# Side-chain changes in an antibody against a PaaI family thioesterase

The target is a PaaI family thioesterase from Eubacteriales: MVDLNLLEAGNVWKFIGMEIVRNSEGRPGVQVINTNNLRQVYGAMHGGIISMAVDAAGAVVVNEHVGRDFAVSTVELKVNYLLPVIDSDIVVYAKIVKKGKRLMVTTVEVLDNMANIVAVGIVTYIVKPIDNSSK

The starting binder is an antibody Fv: VH: EVQLVESGGGLIQPGGSLRLSCAASGLPLSDFYISWVRQAPGKGLEWVSVIGQEGKTAYADSVKGRFTISRDNSKNTLYLQMNSLRAEDTAVYYCARESRAGRSWGQGTLVTVSS VL: DIQMTQSPSSLSASVGDRVTITCQASQDIKVRLNWYQQKPGKAPKLLIYDATSLHTGVPSRFSGSGSGTDFTFTISSLQPEDIATYYCQQHLRIPYTFGQGTRLEIK

Predicted structure:
């Protein structure tokens, strides 16, 4: 939304242990620490958690791009799960591939601790100005 | 649960080579990160190497270029090929599953590098 | 690489004492810190994972706290069987480095 630190402070992000990280070039991404509470019935990280991280990573990049005066909402999310996540955490990085008037499209990669791509995604966001009236 | 049993340790001269094995039961090694960790006599624990799913590997700087971790999925066995051995490689070598909640260790195998 | 520094290197205490060992990471490791106990001639045993979680079968006198870079391991009332060397290890980022160890002895 406004400040990337406010995204990390969100109840859902805290609930699943999702945090913003930056690579050596300062590029923001999202990390999810793979705690036992995130496992599906067969022992891998639940696909829903991975999908939440994909959505979050796209939102981080779009919010950083458009700044504090804009609200960002997800329109569409597609994820392909490529490898199970069992003994690894994930880090997720997104790229804006289309900057439309109201719509932004991102591509997303989910990486494990050894940089294997474990999932990929495409996420579309709608961007709207925030009404900042002081009243 | 997971059982890990190391073998292949012994006495070797400096410059020599040795291959350690770690036989696993209770899980397929192909799905997990498995590490080698060593401990020199009277010293602390030192992480040596890891192999993850899809066969990617990583090494401690002290062993890069000399040690190779590998896995034979058909035998559910992890290997550590150690070449150009030095006196400072003398240690008990453990294999260990990298798990957040259920880390399993083998009992270790002793490697002694001396003239 | 993330360096792990334990304090103290050795410690003497009496049965029933509260024992505290600290571990400091050179970078933010979130909660990805394990504590191990090792008795002479034995493989290390996991006591605490992810900074605060007790491994199955570990007595409740053992506890861990901290996040980020500063972590604490505590034995609330030292027992004779707790004589061992204790290690911290980060497992956020490869290489999964260990602290240098803390040798615990009974006075």
């Amino acid at each position: 939304m406004v400040d990337l630190n406010l995204l990390e402070a969100g109840n859902v992000w805290k609930f699943i242990g999702m945090e913003i990280v930056r690579n050596s070039e300062g590029r923001p991404g999202v990390q999810v620490i793979n705690t036992n509470n995130l496992r599906q019935v067969y022992g891998a990280m639940h696909g829903g958690i991975i999908s939440m991280a994909v959505d979050a990573a796209g939102a981080v990049v779009v919010n950083e791009h458009v700044g504090r005066d804009f609200a960002v909402s997800t329109v569409e999310l597609k994820v392909n799960y490529l490898l199970p996540v069992i003994d690894s955490d994930i880090v997720v990085y997104a790229k804006i591939v289309k900057k439309g008037k109201r719509l932004m499209v991102t591509t997303v990669e989910v990486l494990d601790n050894m940089a294997n791509i474990v999932a990929v995604g495409i996420v579309t966001y709608i961007v709207k100005p925030i009404d900042n009236s002081s009243k | 649960e997971v059982q890990l049993v190391e073998s292949g340790g012994g006495l070797i001269q400096p410059g020599g080579s040795l291959r350690l094995s770690c036989a696993a039961s209770g899980l397929p090694l192909s799905d997990f990160y498995i590490s080698w960790v060593r401990q020199a006599p009277g010293k602390g624990l030192e992480w040596v190497s890891v192999i993850g799913q899809e066969g990617k590997t990583a090494y401690a700087d002290s062993v890069k270029g000399r040690f190779t971790i590998s896995r034979d999925n058909s035998k559910n066995t992890l290997y550590l090929q150690m070449n150009s051995l030095r006196a400072e490689d003398t240690a008990v070598y453990y294999c260990a599953r990298e798990s957040r909640a259920g880390r399993s260790w083998g009992q270790g195998t002793l490697v002694t590098v001396s003239s | 690489d993330i360096q792990m520094t334990q304090s103290p290197s050795s410690l003497s205490a009496s049965v029933g004492d509260r024992v505290t060992i600290t571990c400091q990471a050179s970078q933010d490791i979130k909660v990805r810190l394990n504590w191990y106990q090792q008795k002479p001639g034995k493989a290390p045993k996991l006591l605490i994972y992810d900074a605060t979680s007790l491994h199955t079968g570990v007595p409740s006198r053992f506890s861990g706290s901290g996040s980020g870079t500063d972590f604490t391991f505590t034995i609330s009332s030292l027992q004779p069987e707790d004589i061992a060397t204790y290690y911290c290890q980060q497992h956020l980022r490869i290489p999964y480095t260990f602290g240098q160890g803390t040798r615990l002895e009974i006075k």

The site is mostly loops, including the target's I33 to T35, L83 to D89 and D112 to N116, with E19 on a strand and N36 in a helix. Numbering is sequential along each chain and follows no antibody scheme.

All structures and outcomes here are computed, and none has been checked by experiment. Each variant is built on the best design so far, the incumbent, and compared with it.

## Heavy-chain F32Y and T57D

Do these changes weaken or strengthen the predicted grip? They strengthen it, and both enter the incumbent.

In CDR-H1, Y32 rests against the target's I86 and D87 just as phenylalanine does, adding a hydroxyl to the ring. In CDR-H2, position 57 only grazes the target's M114 either way. These contacts don't explain the gain.

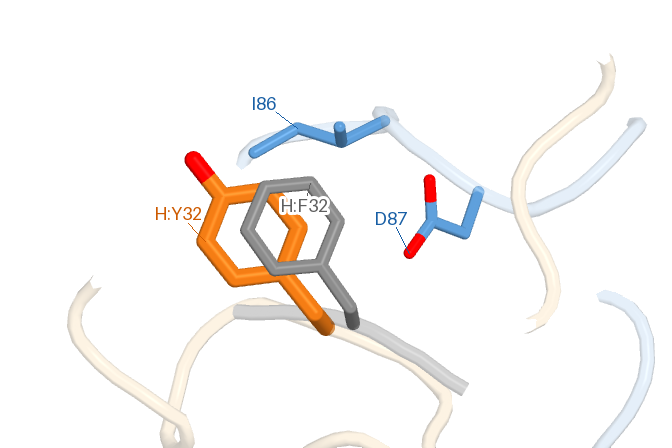
Heavy-chain F32Y beside the target's I86 and D87, with the old side chain gray, the new one orange and target residues blue. Dashes in these pictures mark polar contacts in a single prediction; the text counts only contacts that most of the models share.

## Heavy-chain Y32L and G52M

Does this variant bind less well than the incumbent? Yes, far less well in the prediction, which finds no reliable placement for it.

Leucine removes the ring lying against the target's I86 and D87. Methionine adds a long side chain in CDR-H2, where glycine skims the target's M114. Lost packing or crowding could be responsible.

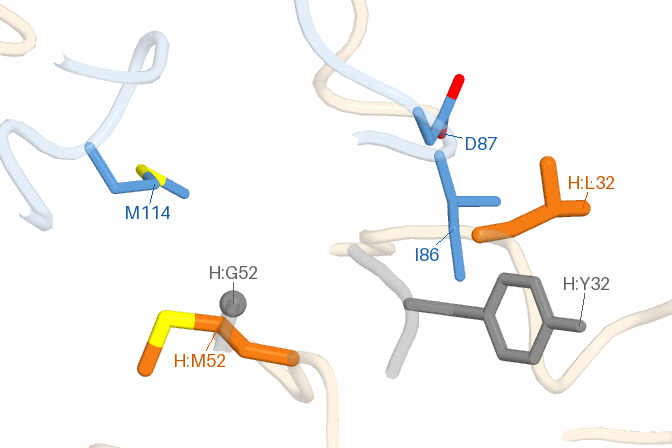
Heavy-chain Y32L and G52M with the target's I86, D87 and M114.

## Heavy-chain R97K and light-chain K30Y

Would this pair reduce binding? Yes, a large drop is predicted, and the binding position becomes uncertain.

In the incumbent, R97 of CDR-H3 forms a salt bridge with the target's D87, and K30 of CDR-L1 forms one with E19. Lysine keeps arginine's charge but changes its reach and geometry, while tyrosine has no charge to offer E19. Either could hurt.

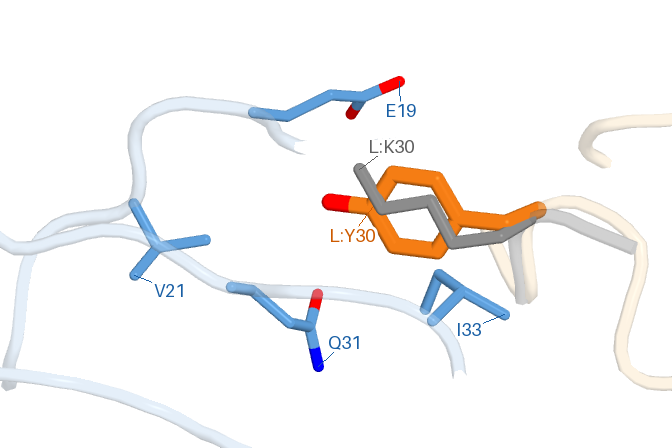
Light-chain K30Y near the target's E19, V21, Q31 and I33.

## Heavy-chain Y33F and S99A

With these changes, would the binder hold on more firmly? No, the modelled hold is less firm.

F33 in CDR-H1 keeps tyrosine's backbone hydrogen bond to the target's D87 but, lacking the hydroxyl, loses the bond to D112. Packing against N113 goes too, as does heavy-chain K56's bond to the target's N116. A99 in CDR-H3 settles against D87. The lost polar contacts are a plausible cause.

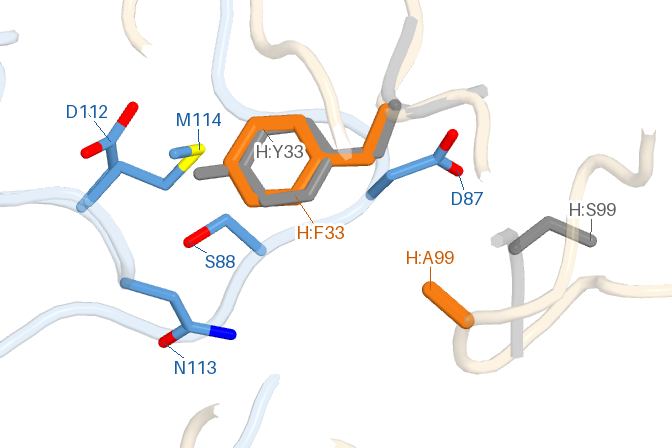
Heavy-chain Y33F and S99A with the target's D87, S88, D112, N113 and M114.

## Heavy-chain G52F and light-chain L92S

Would this variant bind better or worse than the incumbent? Far worse, by prediction, with no dependable docking.

Serine shortens a CDR-L3 leucine that only brushes the target's Q31, I33, D89 and N113. Phenylalanine puts bulk at 52, as methionine did. Both of those variants fare badly, suggesting little room beside the target's M114, though each carries another change.

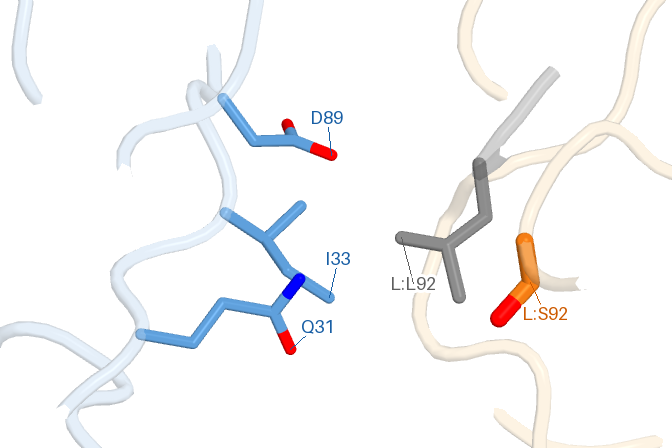
Light-chain L92S near the target's Q31, I33 and D89.

## Heavy-chain D31T and light-chain Y96Q

Suppose both are introduced: is binding predicted to drop? Yes, steeply, and no trustworthy complex emerges.

D31 in CDR-H1 makes only glancing contact with the target's I86, whereas Y96 in CDR-L3 hydrogen-bonds to N113. Glutamine can form such bonds but lacks tyrosine's length and rigid ring, making it the likelier suspect.

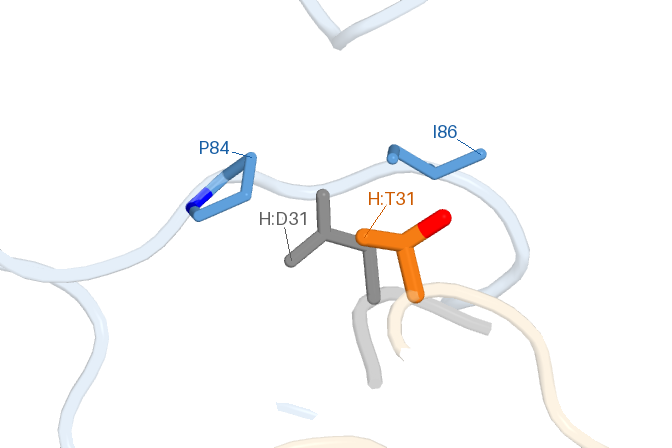
Heavy-chain D31T near the target's P84 and I86.

## Heavy-chain D57S and light-chain R32K

Is the predicted grip weaker or stronger with this pair? Neither: it is essentially unchanged, so the incumbent stays.

In CDR-L1, K32 reproduces arginine's contacts with the target: packing against I33, a hydrogen bond to the N34 backbone and a salt bridge with D89. Either long, positive side chain seems to serve. Position 57 remains marginal.

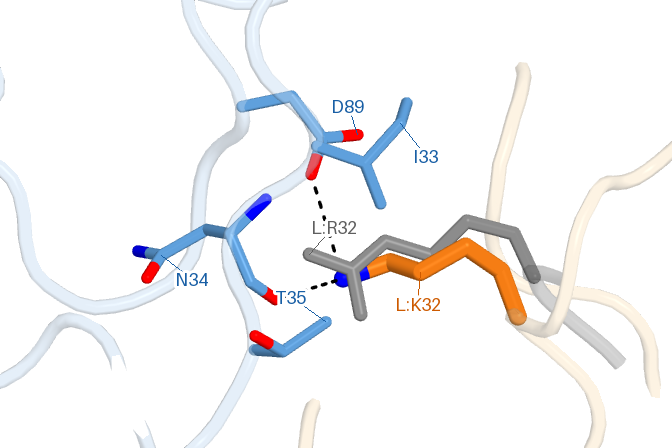
Light-chain R32K with the target's I33, N34, T35 and D89.

## Heavy-chain E54D and R97L

Does this variant bind less well than the incumbent? Yes, computed binding is much weaker, and its placement is unresolved.

Aspartate shortens the CDR-H2 side chain lying against the target's L83 and N116. Leucine at 97 can offer the target's D87 neither a charge nor a side-chain hydrogen bond, which may leave that carboxylate poorly satisfied.

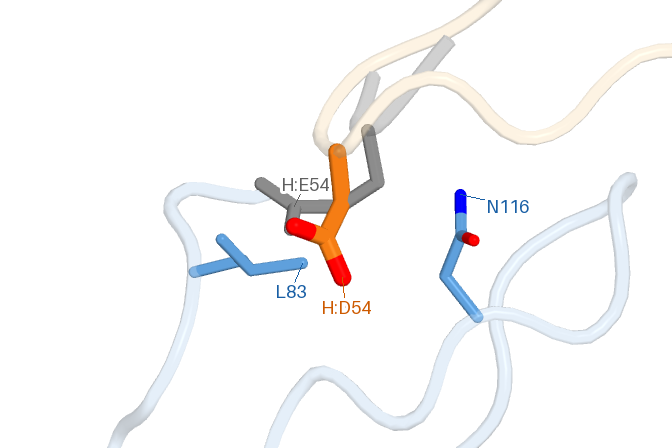
Heavy-chain E54D beside the target's L83 and N116.

## Heavy-chain D57W and light-chain I94F

Would these larger side chains reduce binding? No, it is predicted to be about the same, and neither is kept.

F94 in CDR-L3 leans on the target's M114 as isoleucine does, a suitable pairing of hydrophobic groups. Even tryptophan at 57 hardly reaches M114, so that position appears permissive.

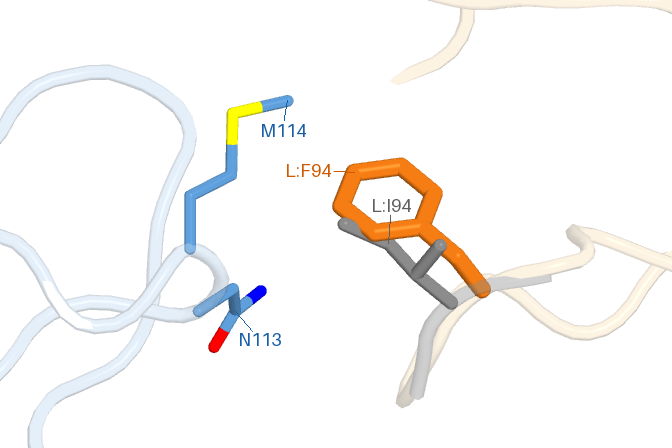
Light-chain I94F beside the target's N113 and M114.

## Heavy-chain S99H and light-chain R32N

Would the binder hold more firmly with this pair? No, less firmly in the model.

Short, neutral asparagine loses the salt bridge to the target's D89 and the bond to the N34 backbone. Heavy-chain R100 picks up D89, apparently without making up the loss, and H99 makes only faint contacts. Since lysine is tolerated at light-chain 32, reach and charge probably matter there.

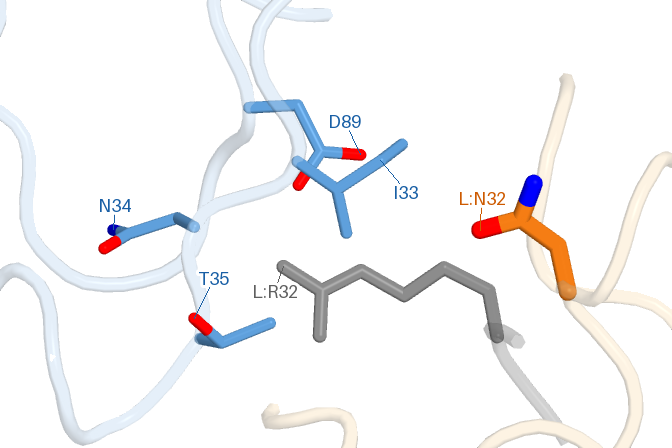
Light-chain R32N with the target's I33, N34, T35 and D89.

## Light-chain H91Y and Y96L

Would binding be better or worse with these changes? Far worse, according to the prediction, which cannot place the antibody with confidence.

Both CDR-L3 positions lie near the target's N113. Tyrosine enlarges the lightly touching H91, while leucine removes Y96's ring and hydrogen-bonding hydroxyl. Together with the Y96Q variant, this points to a preference for tyrosine at 96, without proving it.

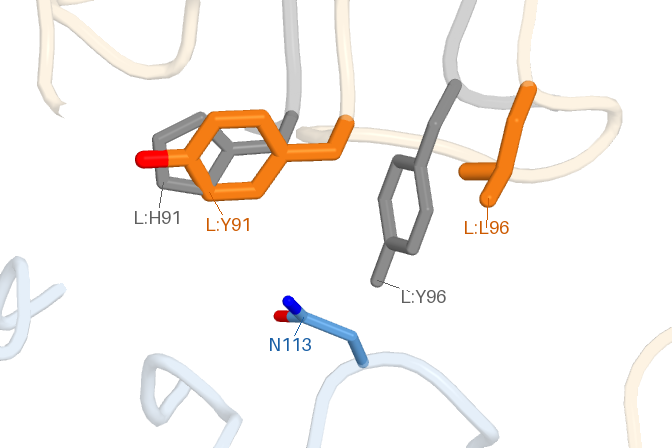
Light-chain Y96L and H91Y near the target's N113.

## Heavy-chain A58K and E98L

Assume both are made: is binding predicted to fall? No, it is predicted to rise, and this variant becomes the incumbent.

A58 in CDR-H2 skims the target's M114, and E98 in CDR-H3 skims D87. Neither replacement keeps a consistent contact, so direct interactions don't explain the gain. Removing a negative charge near D87 might ease repulsion.

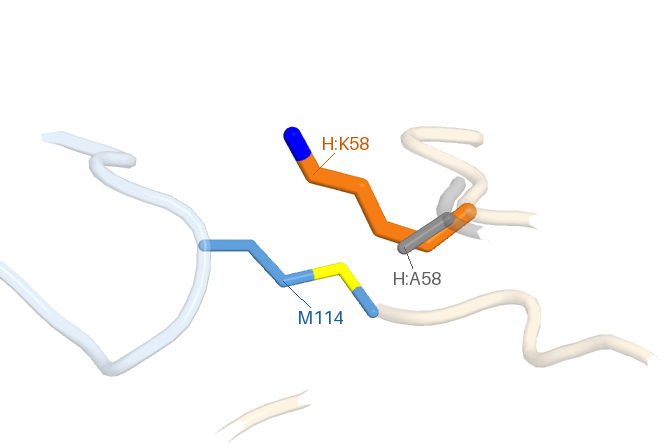
Heavy-chain A58K with the target's M114.

## Heavy-chain Y33T and light-chain L92W

Do these changes loosen or tighten the modelled grip? They loosen it.

Threonine gives up tyrosine's hydrogen bonds to the target's D87 and D112 and its packing against S88 and M114. W92 gains contact with the target's Q31 and I33, while light-chain R32 loses its packing against I33. The new contacts seem too little to offset the losses at 33.

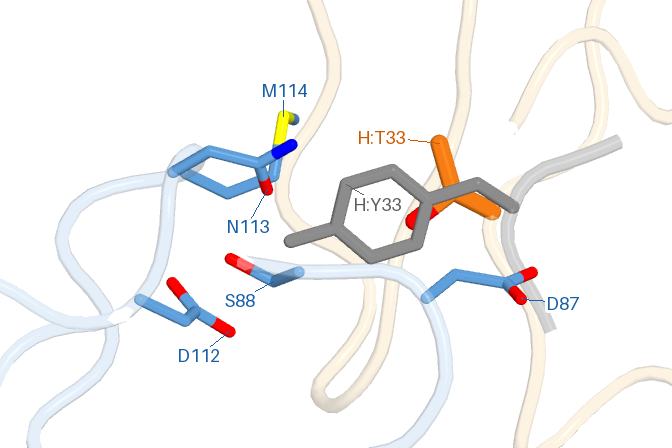
Heavy-chain Y33T with the target's D87, S88, D112, N113 and M114.

## Heavy-chain Y33Q and R97N

Does this variant bind less well than the incumbent? No, it is predicted to bind about as well, and the incumbent stands.

Q33 loses the bond to the target's D112 but keeps the backbone bond to D87, still meets M114 and hydrogen-bonds to N113. N97 trades the D87 salt bridge for a hydrogen bond. In this combination, well-placed amides appear able to replace both the ring and the charge.

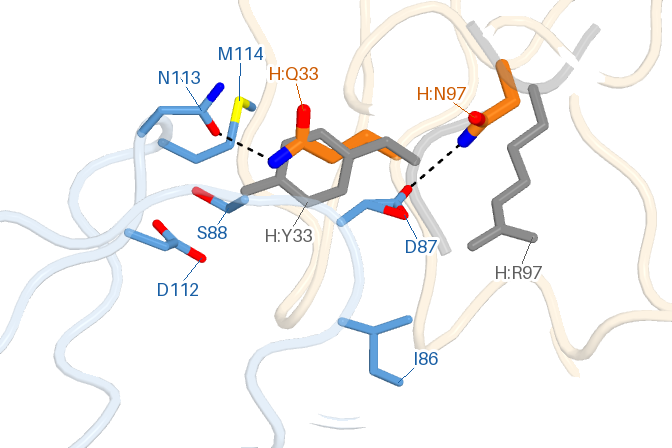
Heavy-chain Y33Q and R97N with the target's I86, D87, S88, D112, N113 and M114.

## Heavy-chain Y33V and K56I

Would this pair bind less well than the incumbent? Yes, far less well by computation, with no credible bound arrangement.

Valine lacks tyrosine's reach and polar tip. Isoleucine cannot make the hydrogen bonds that K56, in CDR-H2, donates to the target's N116 and A115 backbone. Both changes probably strip polar partners from the same target loop.

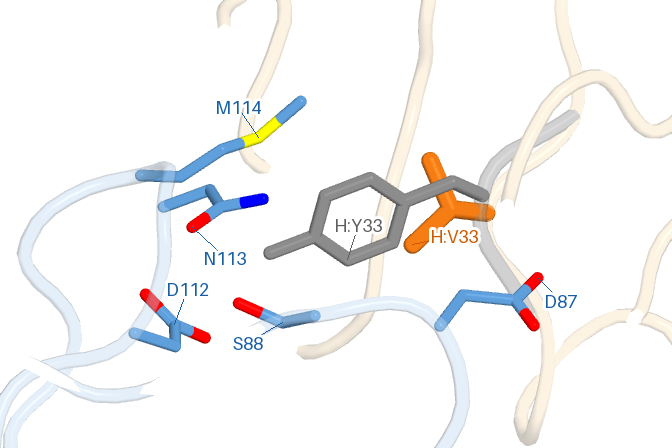
Heavy-chain Y33V, laid onto the earlier design's pose, with the target's D87, S88, D112, N113 and M114.

## Heavy-chain S99A and light-chain I94F

With these together, would the binder hold more firmly? Yes, the predicted hold is firmer, and both join the incumbent.

F94 now spreads across the target's N113 as well as M114. A99 stays against D87 but drops the hydrogen bonds serine has come to make there. Heavy-chain Y33 switches its hydrogen bond from the target's D112 to S88, and heavy-chain Q53 gains contact with L83. Closer packing may explain the gain, but both changes appeared earlier without an improvement, so context seems to matter.

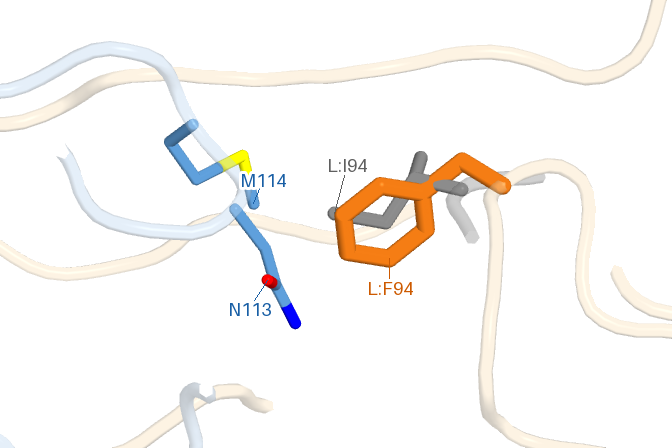
Light-chain I94F against the target's N113 and M114.

## Heavy-chain P28T and D57T

Would this variant bind better or worse than the incumbent? Neither: predicted binding is about level, and the changes are not kept.

Position 28 in CDR-H1 and position 57 have no lasting target contact before or after. Elsewhere, heavy-chain K56 gains a bond to the target's M114 backbone while heavy-chain D31 and Q53 lose contacts, with little net effect.

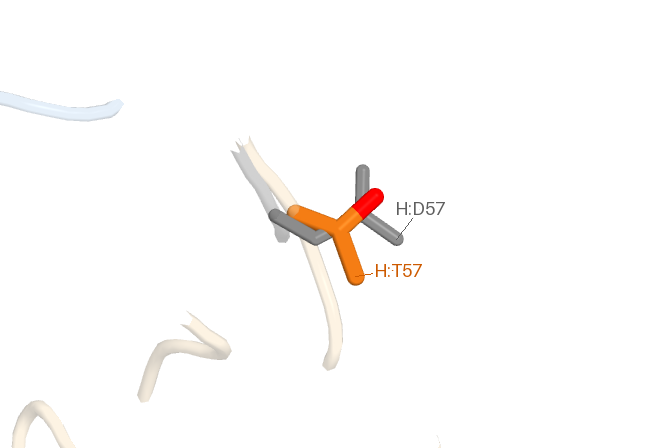
Heavy-chain D57T, with no target residue close enough to be drawn.

## The resulting design

The best design carries heavy-chain F32Y, T57D, A58K, E98L and S99A, plus light-chain I94F. It is predicted to bind far better than the start, with a confidently modelled interface.

Its sequence is: VH: EVQLVESGGGLIQPGGSLRLSCAASGLPLSDYYISWVRQAPGKGLEWVSVIGQEGKDKYADSVKGRFTISRDNSKNTLYLQMNSLRAEDTAVYYCARLARAGRSWGQGTLVTVSS VL: DIQMTQSPSSLSASVGDRVTITCQASQDIKVRLNWYQQKPGKAPKLLIYDATSLHTGVPSRFSGSGSGTDFTFTISSLQPEDIATYYCQQHLRFPYTFGQGTRLEIK

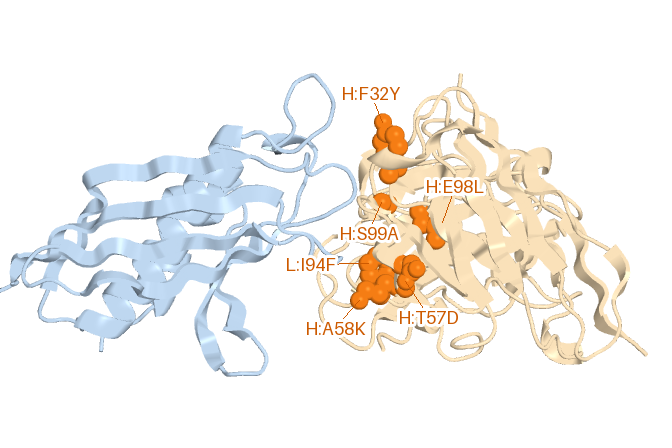
The whole final complex, with the target pale blue, the binder pale orange and side chains that differ from the start as orange spheres.

## What this target wants from a binder

Because the changes come in pairs, preferences at single positions are inferences.

Around the target's I86 and D87, the predictions favor an aromatic ring at heavy-chain 32 and a hydrogen-bond donor with suitable geometry at 97. Heavy-chain 33 spans the D87 and M114 loops and seems to need both reach and polarity. Tyrosine at 33 with arginine at 97 serves, as does glutamine with asparagine.

Around the target's M114 and N116, they favor hydrophobic cover from light-chain 94, tyrosine at light-chain 96 and hydrogen bonds from heavy-chain Q53 and K56. The target's E19 and D89 suit long, positive side chains at light-chain 30 and 32, while heavy-chain R100, never varied, bonds to the target's N34 and N36.

The predictions argue against bulk at heavy-chain 52, against phenylalanine, threonine or valine at heavy-chain 33, against lysine or leucine at heavy-chain 97, and against a short, neutral residue at light-chain 32. Heavy-chain 57, at the edge of the site, looks free to vary.